The target is a VRR-NUC domain-containing protein, possibly a single domain of it, with the sequence: MTAKNAEGYPDPTAEEAIRHVMRGGKLDYTSFRTYEELQDYTIEHNKGISTREAADKFIREKMPKESYFQKKILDWIKDNAPNAIAWKEAAGPYSRQGILDITCIINGRYYGFEVKRPFIGVLSKIQEQTIKQIRKAGGRAWVVTSEKEVAEILLPELTQK

Its binding site combines hydrophobic and aromatic side chains on β-strands with neighbouring loops and part of a helix. The starting binder is a 63-residue helical minibinder: MTIVEFFEFIARQVRESGSPELQRSLLQSMKSFLEQAGPKLPPDDVRAIERIIDELERELRAQ

Co-folded model of the target and the binder:
Amino acid sequence: MTAKNAEGYPDPTAEEAIRHVMRGGKLDYTSFRTYEELQDYTIEHNKGISTREAADKFIREKMPKESYFQKKILDWIKDNAPNAIAWKEAAGPYSRQGILDITCIINGRYYGFEVKRPFIGVLSKIQEQTIKQIRKAGGRAWVVTSEKEVAEILLPELTQK
Amino acid sequence: MTIVEFFEFIARQVRESGSPELQRSLLQSMKSFLEQAGPKLPPDDVRAIERIIDELERELRAQ
């Protein structure tokens, strides 16, 4: 059986959806498998952008900031894990040491998410070390770019026994 | 890692920091989290976290 979108049309398969990277009329940056695919799509669909270098510049200007992806993740947790406690750490020059972008508590256990923009986001050495330290202390921590990745991580935990 | 263990981990990061600004920022983050999450946590966990924060705050004020 083929799922249908909100307008009743058949949705494409997962592989076909990657080639048709719009859902609900908005570009889904996380639907591309590689940055090169996103760059090539950008060239194909934007007049005046003819090289991957020009596409890179356009994507960096056009893609939403990190906070957009953080909000989608928090909204997903609110909608799908109503008993979880989740919050976004307030931005600040010193808030990153020991604390990730999103802290989530499910059944008394800590899960941490550092959020980066797809493809172009850069994990700092401080952020890498923080994740390593959390994991060494027995915590669970990830770098994520989308609520889809968070769903893959958390859904097994939400079906606890 | 339990939530109490997470606060113990953060408190260690605060103590090991050589930066008073970072120490204050992390302490305020711990307080903010407890304020938001406390109503949803077991009372024993809240009490344990409060002790961690109170001891850390006293230590920092003594510096």

At the outset, binder Met1 and Ile3 form backbone hydrogen bonds with target Gly108, Tyr110 and Gly138. In the binder's first helix, Phe6 rests on target Tyr110 and Phe9 against the target helix, while its second helix runs across target Tyr94, Ile99, Trp87 and Ile85. All structures and changes in binding described here are computed, not measured. Each round mutates the best design so far, called the template.

In round 1, phenylalanine 6 to valine and glutamate 21 to leucine are evaluated together, and the prediction is strongly unfavorable. In the template, Phe6 contacts target Tyr110 and Glu21 hydrogen-bonds to target Tyr94. The variant cannot be placed reliably, and losing either the ring or the hydrogen bond could be responsible.

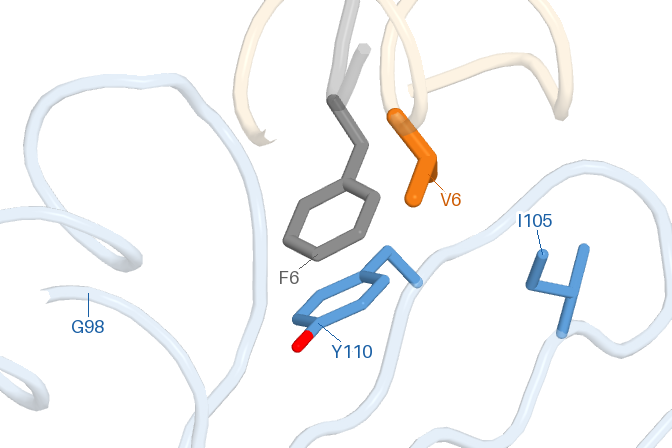
Phenylalanine 6 to valine near target Gly98, Ile105 and Tyr110, with the old side chain gray, the new one orange and target residues blue. Throughout, dashed lines are the polar contacts of just the one model drawn; the text counts only contacts that most of the models share.

Once round 2 introduces isoleucine 3 to valine and serine 29 to phenylalanine, the design is predicted to bind more tightly and becomes the template. Val3 keeps the contacts of isoleucine. Position 29 trades a hydrogen bond with target Glu89 for packing against Trp87 and Ile99, a nonpolar surface that plausibly suits a ring better. Binder Ser32 and Gln36 also reach target Trp87, and Phe6 reaches target Thr103.

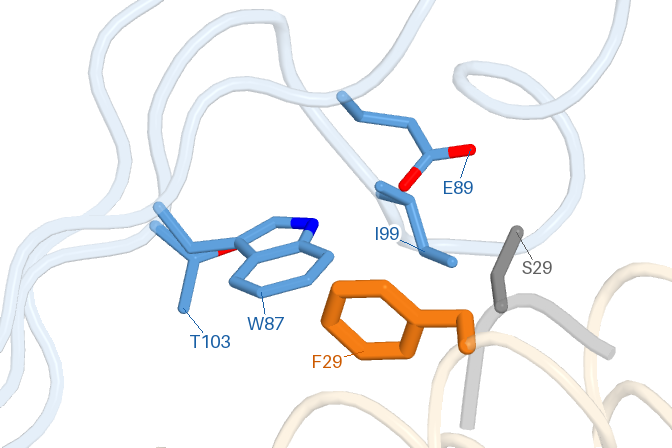
Serine 29 to phenylalanine, with target Trp87, Glu89, Ile99 and Thr103.

In the round 3 variant, with methionine 1 to tyrosine, phenylalanine 9 to leucine and isoleucine 10 to serine, predicted recognition is far poorer than in the template. The original residues cover target Tyr110, the helix around Ala137, and Gly98 and Ile99. No dependable binding mode emerges, perhaps because so much hydrophobic packing changes at once.

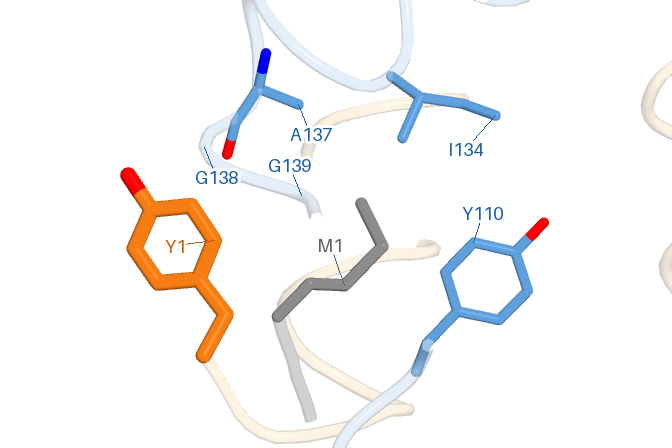
Methionine 1 to tyrosine, with target Tyr110, Ala137 and Gly138.

In round 4, leucine 22 to glutamate with lysine 40 to arginine is predicted to favor binding, and both are carried forward. Position 22 shifts from target Pro93 to Gln97. Arg40 retains lysine's contact with target Ile85 and hydrogen bond to the Ala84 backbone, and adds one to the Pro82 backbone. Its branched guanidinium group suits such bridging, although its contribution is not isolated.

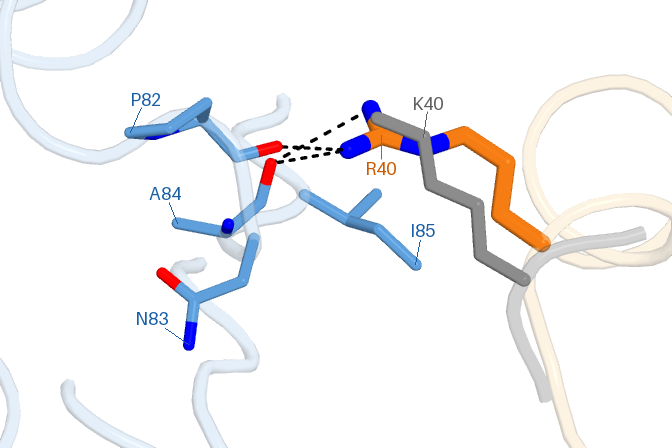
Lysine 40 to arginine, with target Pro82, Ala84 and Ile85.

Round 5 evaluates glutamate 22 to serine with leucine 41 to alanine, and the computed effect is strongly unfavorable. Template Glu22 lies against target Gln97, and Leu41 against target Ile85. Shorter side chains may fail to reach these partners, but the variant's placement is too uncertain to tell.

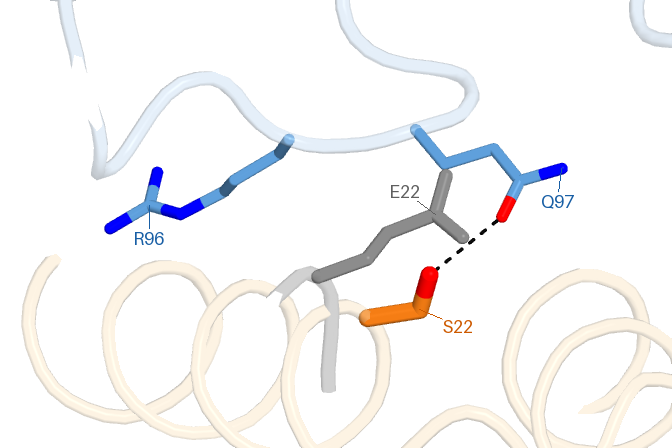
Glutamate 22 to serine, with target Arg96 and Gln97.

Once round 6 introduces arginine 12 to methionine, phenylalanine 33 to lysine and leucine 41 to tryptophan, binding is expected to be much weaker. No reliable complex results. Arg12 has no steady target partner, so likelier causes are the charge replacing Phe33 against target Trp87 and Ile105, or the added bulk beside target Ile85.

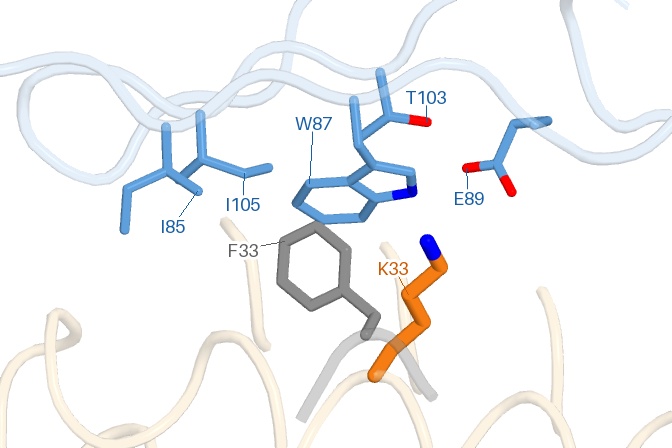
Phenylalanine 33 to lysine, with target Trp87, Thr103 and Ile105.

In the round 7 variant, carrying phenylalanine 6, arginine 12 and phenylalanine 29 each to leucine, modelled recognition is far poorer. The template's rings meet target Thr103 and Tyr110 from position 6, and Trp87 and Ile99 from position 29. The variant finds no convincing orientation, suggesting that hydrophobicity alone is insufficient at one or both positions.

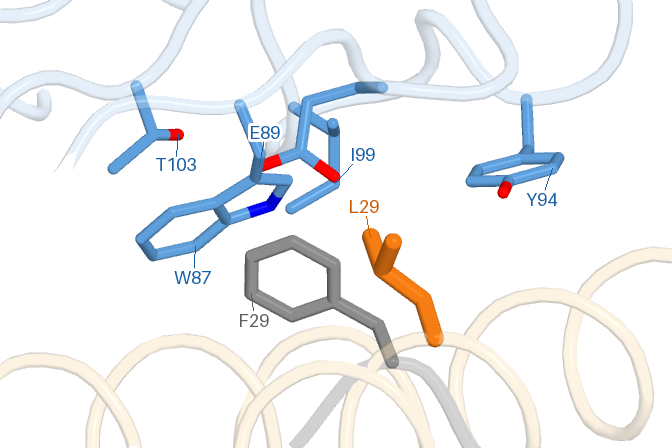
Phenylalanine 29 to leucine, with target Trp87, Glu89 and Ile99.

In round 8, serine 25 to asparagine with phenylalanine 29 to methionine is predicted to be strongly unfavorable. Asn25 only grazes target Tyr94, to which serine hydrogen-bonds. Met29 keeps target Ile99 but meets Glu89 instead of Trp87, while binder Ser32 and Leu41 lose their packing. A flexible chain may support this helix less well than a flat ring.

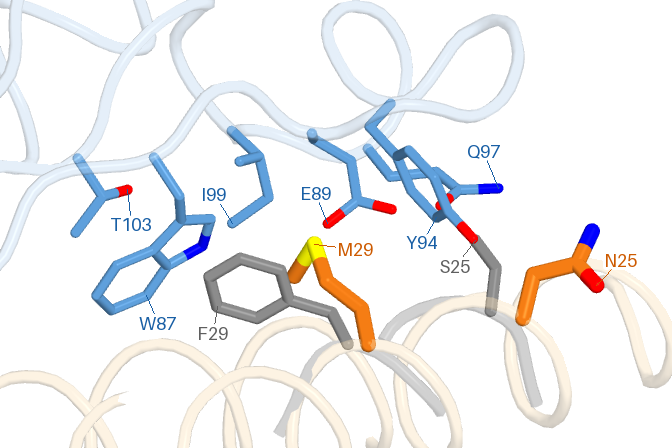
Phenylalanine 29 to methionine and serine 25 to asparagine, with target Trp87, Glu89, Tyr94 and Ile99.

Round 9 evaluates methionine 1 to phenylalanine with phenylalanine 6 to methionine, and the prediction is unfavorable. Phe1 preserves the terminal packing but loses the backbone hydrogen bond to target Gly138. Met6 stays on target Tyr110 and exchanges Thr103 for Ile134. Binder Leu26 and Ala37 also lose contacts, hinting at a disturbance that reaches the second helix.

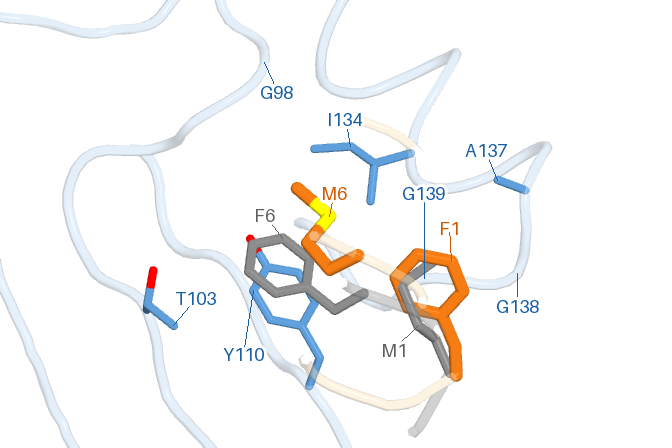
Methionine 1 to phenylalanine and phenylalanine 6 to methionine, with target Thr103, Tyr110, Ile134 and Gly138.

With phenylalanine 6 to glutamine and alanine 37 to tryptophan in round 10, the design becomes a much weaker predicted binder. Its position on the target is unresolved. A polar amide replaces the ring against target Thr103 and Tyr110, and tryptophan may crowd target Ile85 where alanine fits.

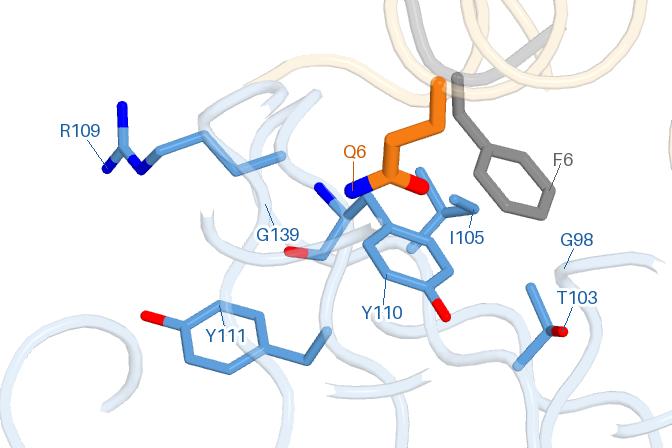
Phenylalanine 6 to glutamine, overlaid on the template's pose, with target Gly98, Thr103 and Tyr110.

In the round 11 variant, with isoleucine 10 to valine and arginine 40 to alanine, computed recognition is far poorer. Val10 no longer reaches target Ile99. Ala40 still touches target Ile85 but loses the hydrogen bonds to Pro82 and Ala84. Binder Val3 gains packing on target Gly108, yet Phe6 leaves target Thr103 and both Phe29 and Ser32 leave target Trp87, suggesting a broadly loosened interface.

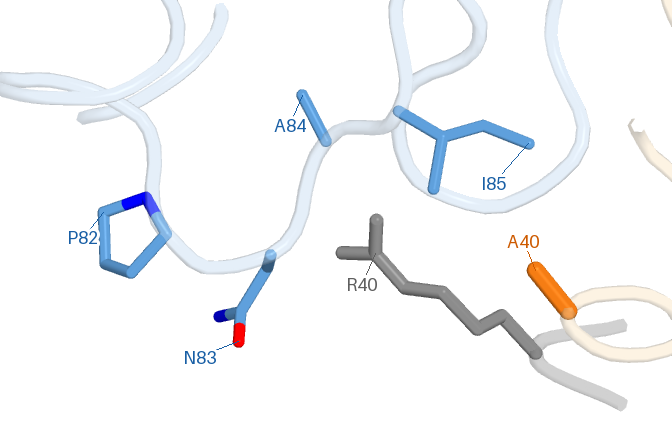
Arginine 40 to alanine, with target Pro82, Ala84 and Ile85.

In round 12, methionine 1 to threonine with glutamate 22 to leucine is predicted to be strongly unfavorable. No trustworthy complex is obtained. Glu22 contacts target Gln97, but earlier templates accommodate leucine here. Suspicion therefore leans toward threonine, which may be too short to replace methionine across target Tyr110 and Ala137 to Gly139.

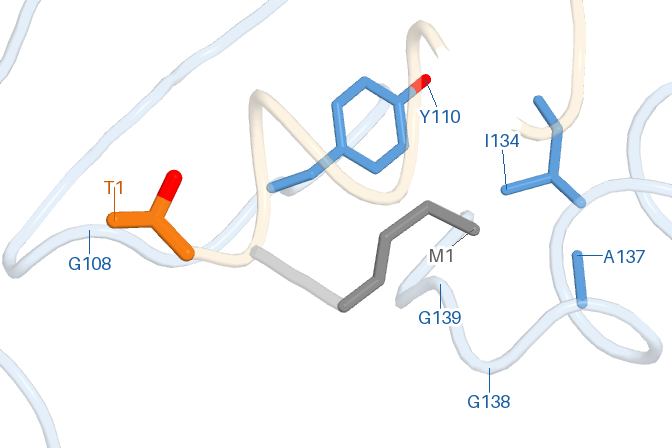
Methionine 1 to threonine, overlaid on the template's pose, with target Tyr110, Ala137 and Gly138.

Round 13 evaluates phenylalanine 9 to tryptophan with glutamine 36 to glycine, and the prediction is favorable, making this the template. Trp9 meets the same target residues as phenylalanine (Gly98, Gln133, Ile134 and Ala137), and its larger ring may cover them more fully. Gly36 scarcely reaches target Trp87, and binder Phe6, Glu22 and Ser25 lose some packing, so the contacts alone do not explain the gain.

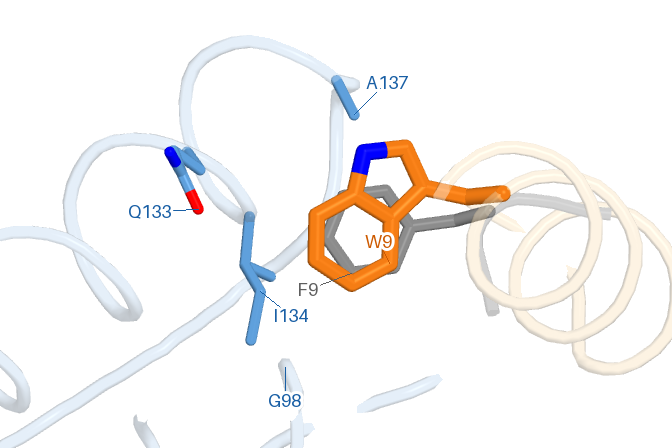
Phenylalanine 9 to tryptophan, with target Gly98, Gln133, Ile134 and Ala137.

Once round 14 introduces serine 25 to alanine, serine 32 to arginine and glutamate 57 to aspartate, predicted binding is about the same, and the template stands. Ala25 gains contact with target Tyr94, Arg32 exchanges packing on target Trp87 for a salt bridge with Glu89, and position 57 still has no steady partner. The gains may simply offset the loss.

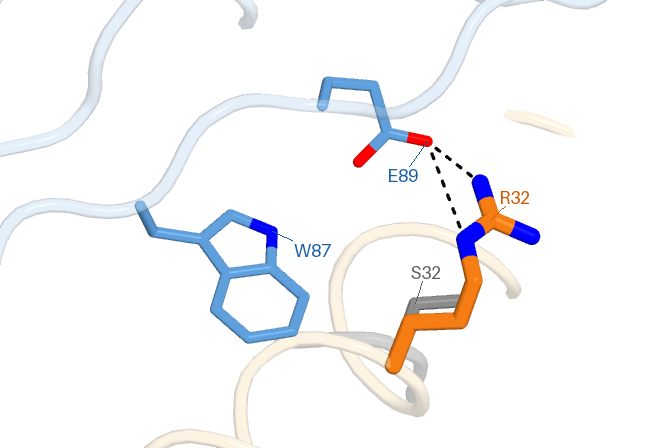
Serine 32 to arginine, with target Trp87 and Glu89.

In the round 15 variant, with serine 25 to leucine and arginine 40 to aspartate, predicted recognition is far poorer. The binder has no well-defined placement. Aspartate cannot donate arginine's hydrogen bonds to the backbone of target Pro82 and Ala84, a plausible cause. Ser25 has no steady contact in this template, though leucine's bulk could also interfere.

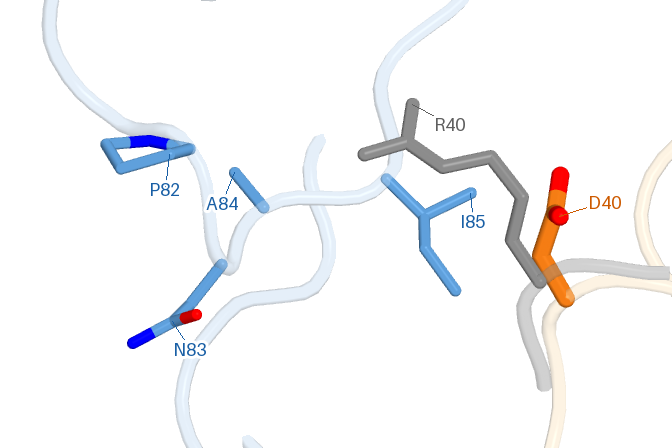
Arginine 40 to aspartate, with target Pro82, Ala84 and Ile85.

In round 16, threonine 2 to histidine with phenylalanine 6 to isoleucine is computed to be strongly unfavorable. The binder adopts a different pose: position 2 moves from the fringe of target Gly108 and Tyr110 to Glu89, and position 6 from target Tyr110 to Trp87 and Ile99. Losing the ring may remove an anchor for the original arrangement.

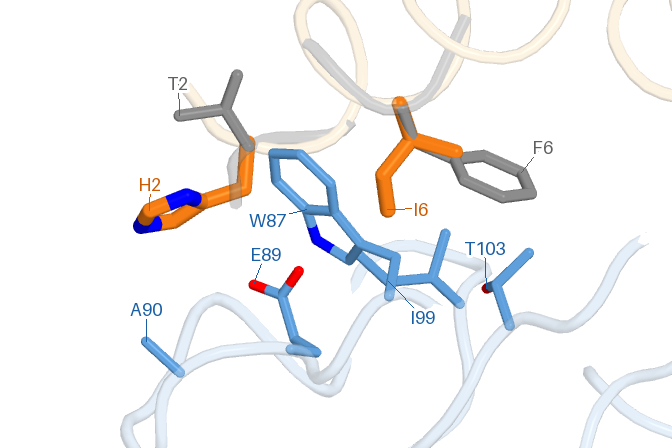
Threonine 2 to histidine and phenylalanine 6 to isoleucine, with the template overlaid on the variant's pose near target Trp87, Glu89 and Ile99.

Round 17 evaluates phenylalanine 6 to tyrosine with leucine 41 to lysine, and the prediction is strongly unfavorable. Tyrosine adds a hydroxyl to the ring that meets target Tyr110, while lysine puts a charge where leucine meets the nonpolar target Ile85. The variant cannot be positioned reliably, and this round does not separate the two effects.

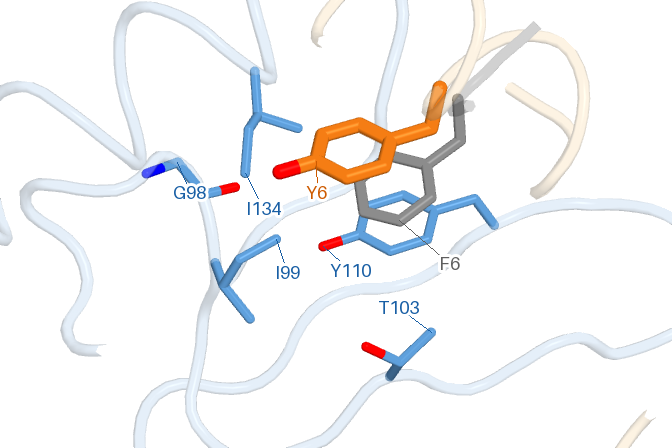
Phenylalanine 6 to tyrosine, overlaid on the template's pose, with target Gly98, Thr103 and Tyr110.

Once round 18 introduces phenylalanine 6 to tyrosine, glutamine 13 to leucine and proline 42 to alanine, the design is predicted to bind more tightly and becomes the template. Tyr6 stays on target Tyr110 and adds a hydrogen bond to the Gly98 backbone. Leu13 gains contact with target Gln97, whereas position 42 remains without a partner. Binder Ile10 shifts from target Ile99 to Gly98, and Ser25 hydrogen-bonds to target Arg96. No mutation can be credited alone, but tolerance of tyrosine here implicates Lys41 in round 17.

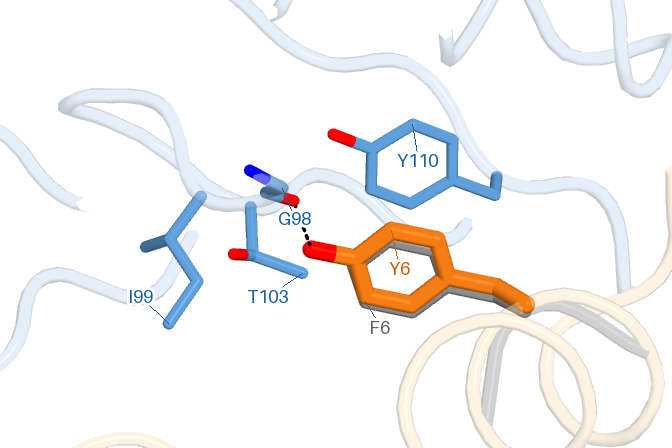
Phenylalanine 6 to tyrosine, with target Gly98, Ile99, Thr103 and Tyr110.

The round 18 design is the best overall, with a confidently modelled interface and far better predicted binding than the start. It carries Val3, Tyr6, Trp9, Leu13, Glu22, Phe29, Gly36, Arg40 and Ala42, giving the sequence: MTVVEYFEWIARLVRESGSPEEQRSLLQFMKSFLEGAGPRLAPDDVRAIERIIDELERELRAQ

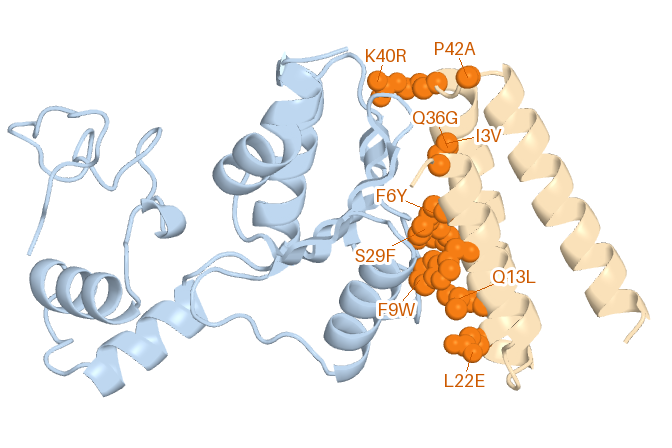
The final complex, with the target pale blue, the binder pale orange and side chains that differ from the start as orange spheres.

For this target, the predictions favor a binder with an aromatic centre and anchors on either side. On the first helix, they favor a ring at position 6 against target Tyr110, with tyrosine also bonding to the Gly98 backbone, a large ring at 9 against the target helix, and aliphatic side chains at 10 and 13 along target Gly98 and Gln97. On the second, they favor phenylalanines at 29 and 33 over target Trp87, Ile99 and Ile105. The preferred anchors are Met1 and Val3, whose backbones pair with the target's, and Arg40 and Leu41, which supply hydrogen bonds to target Pro82 and Ala84 and nonpolar cover for Ile85.

The predictions disfavor variants with nonaromatic residues at binder positions 6, 29 or 33, shorter side chains at 10 or 40, or replacements for Met1 or Leu41, including those that put charge against the target's hydrophobic strands. Because every round combines mutations, each of these preferences is an inference.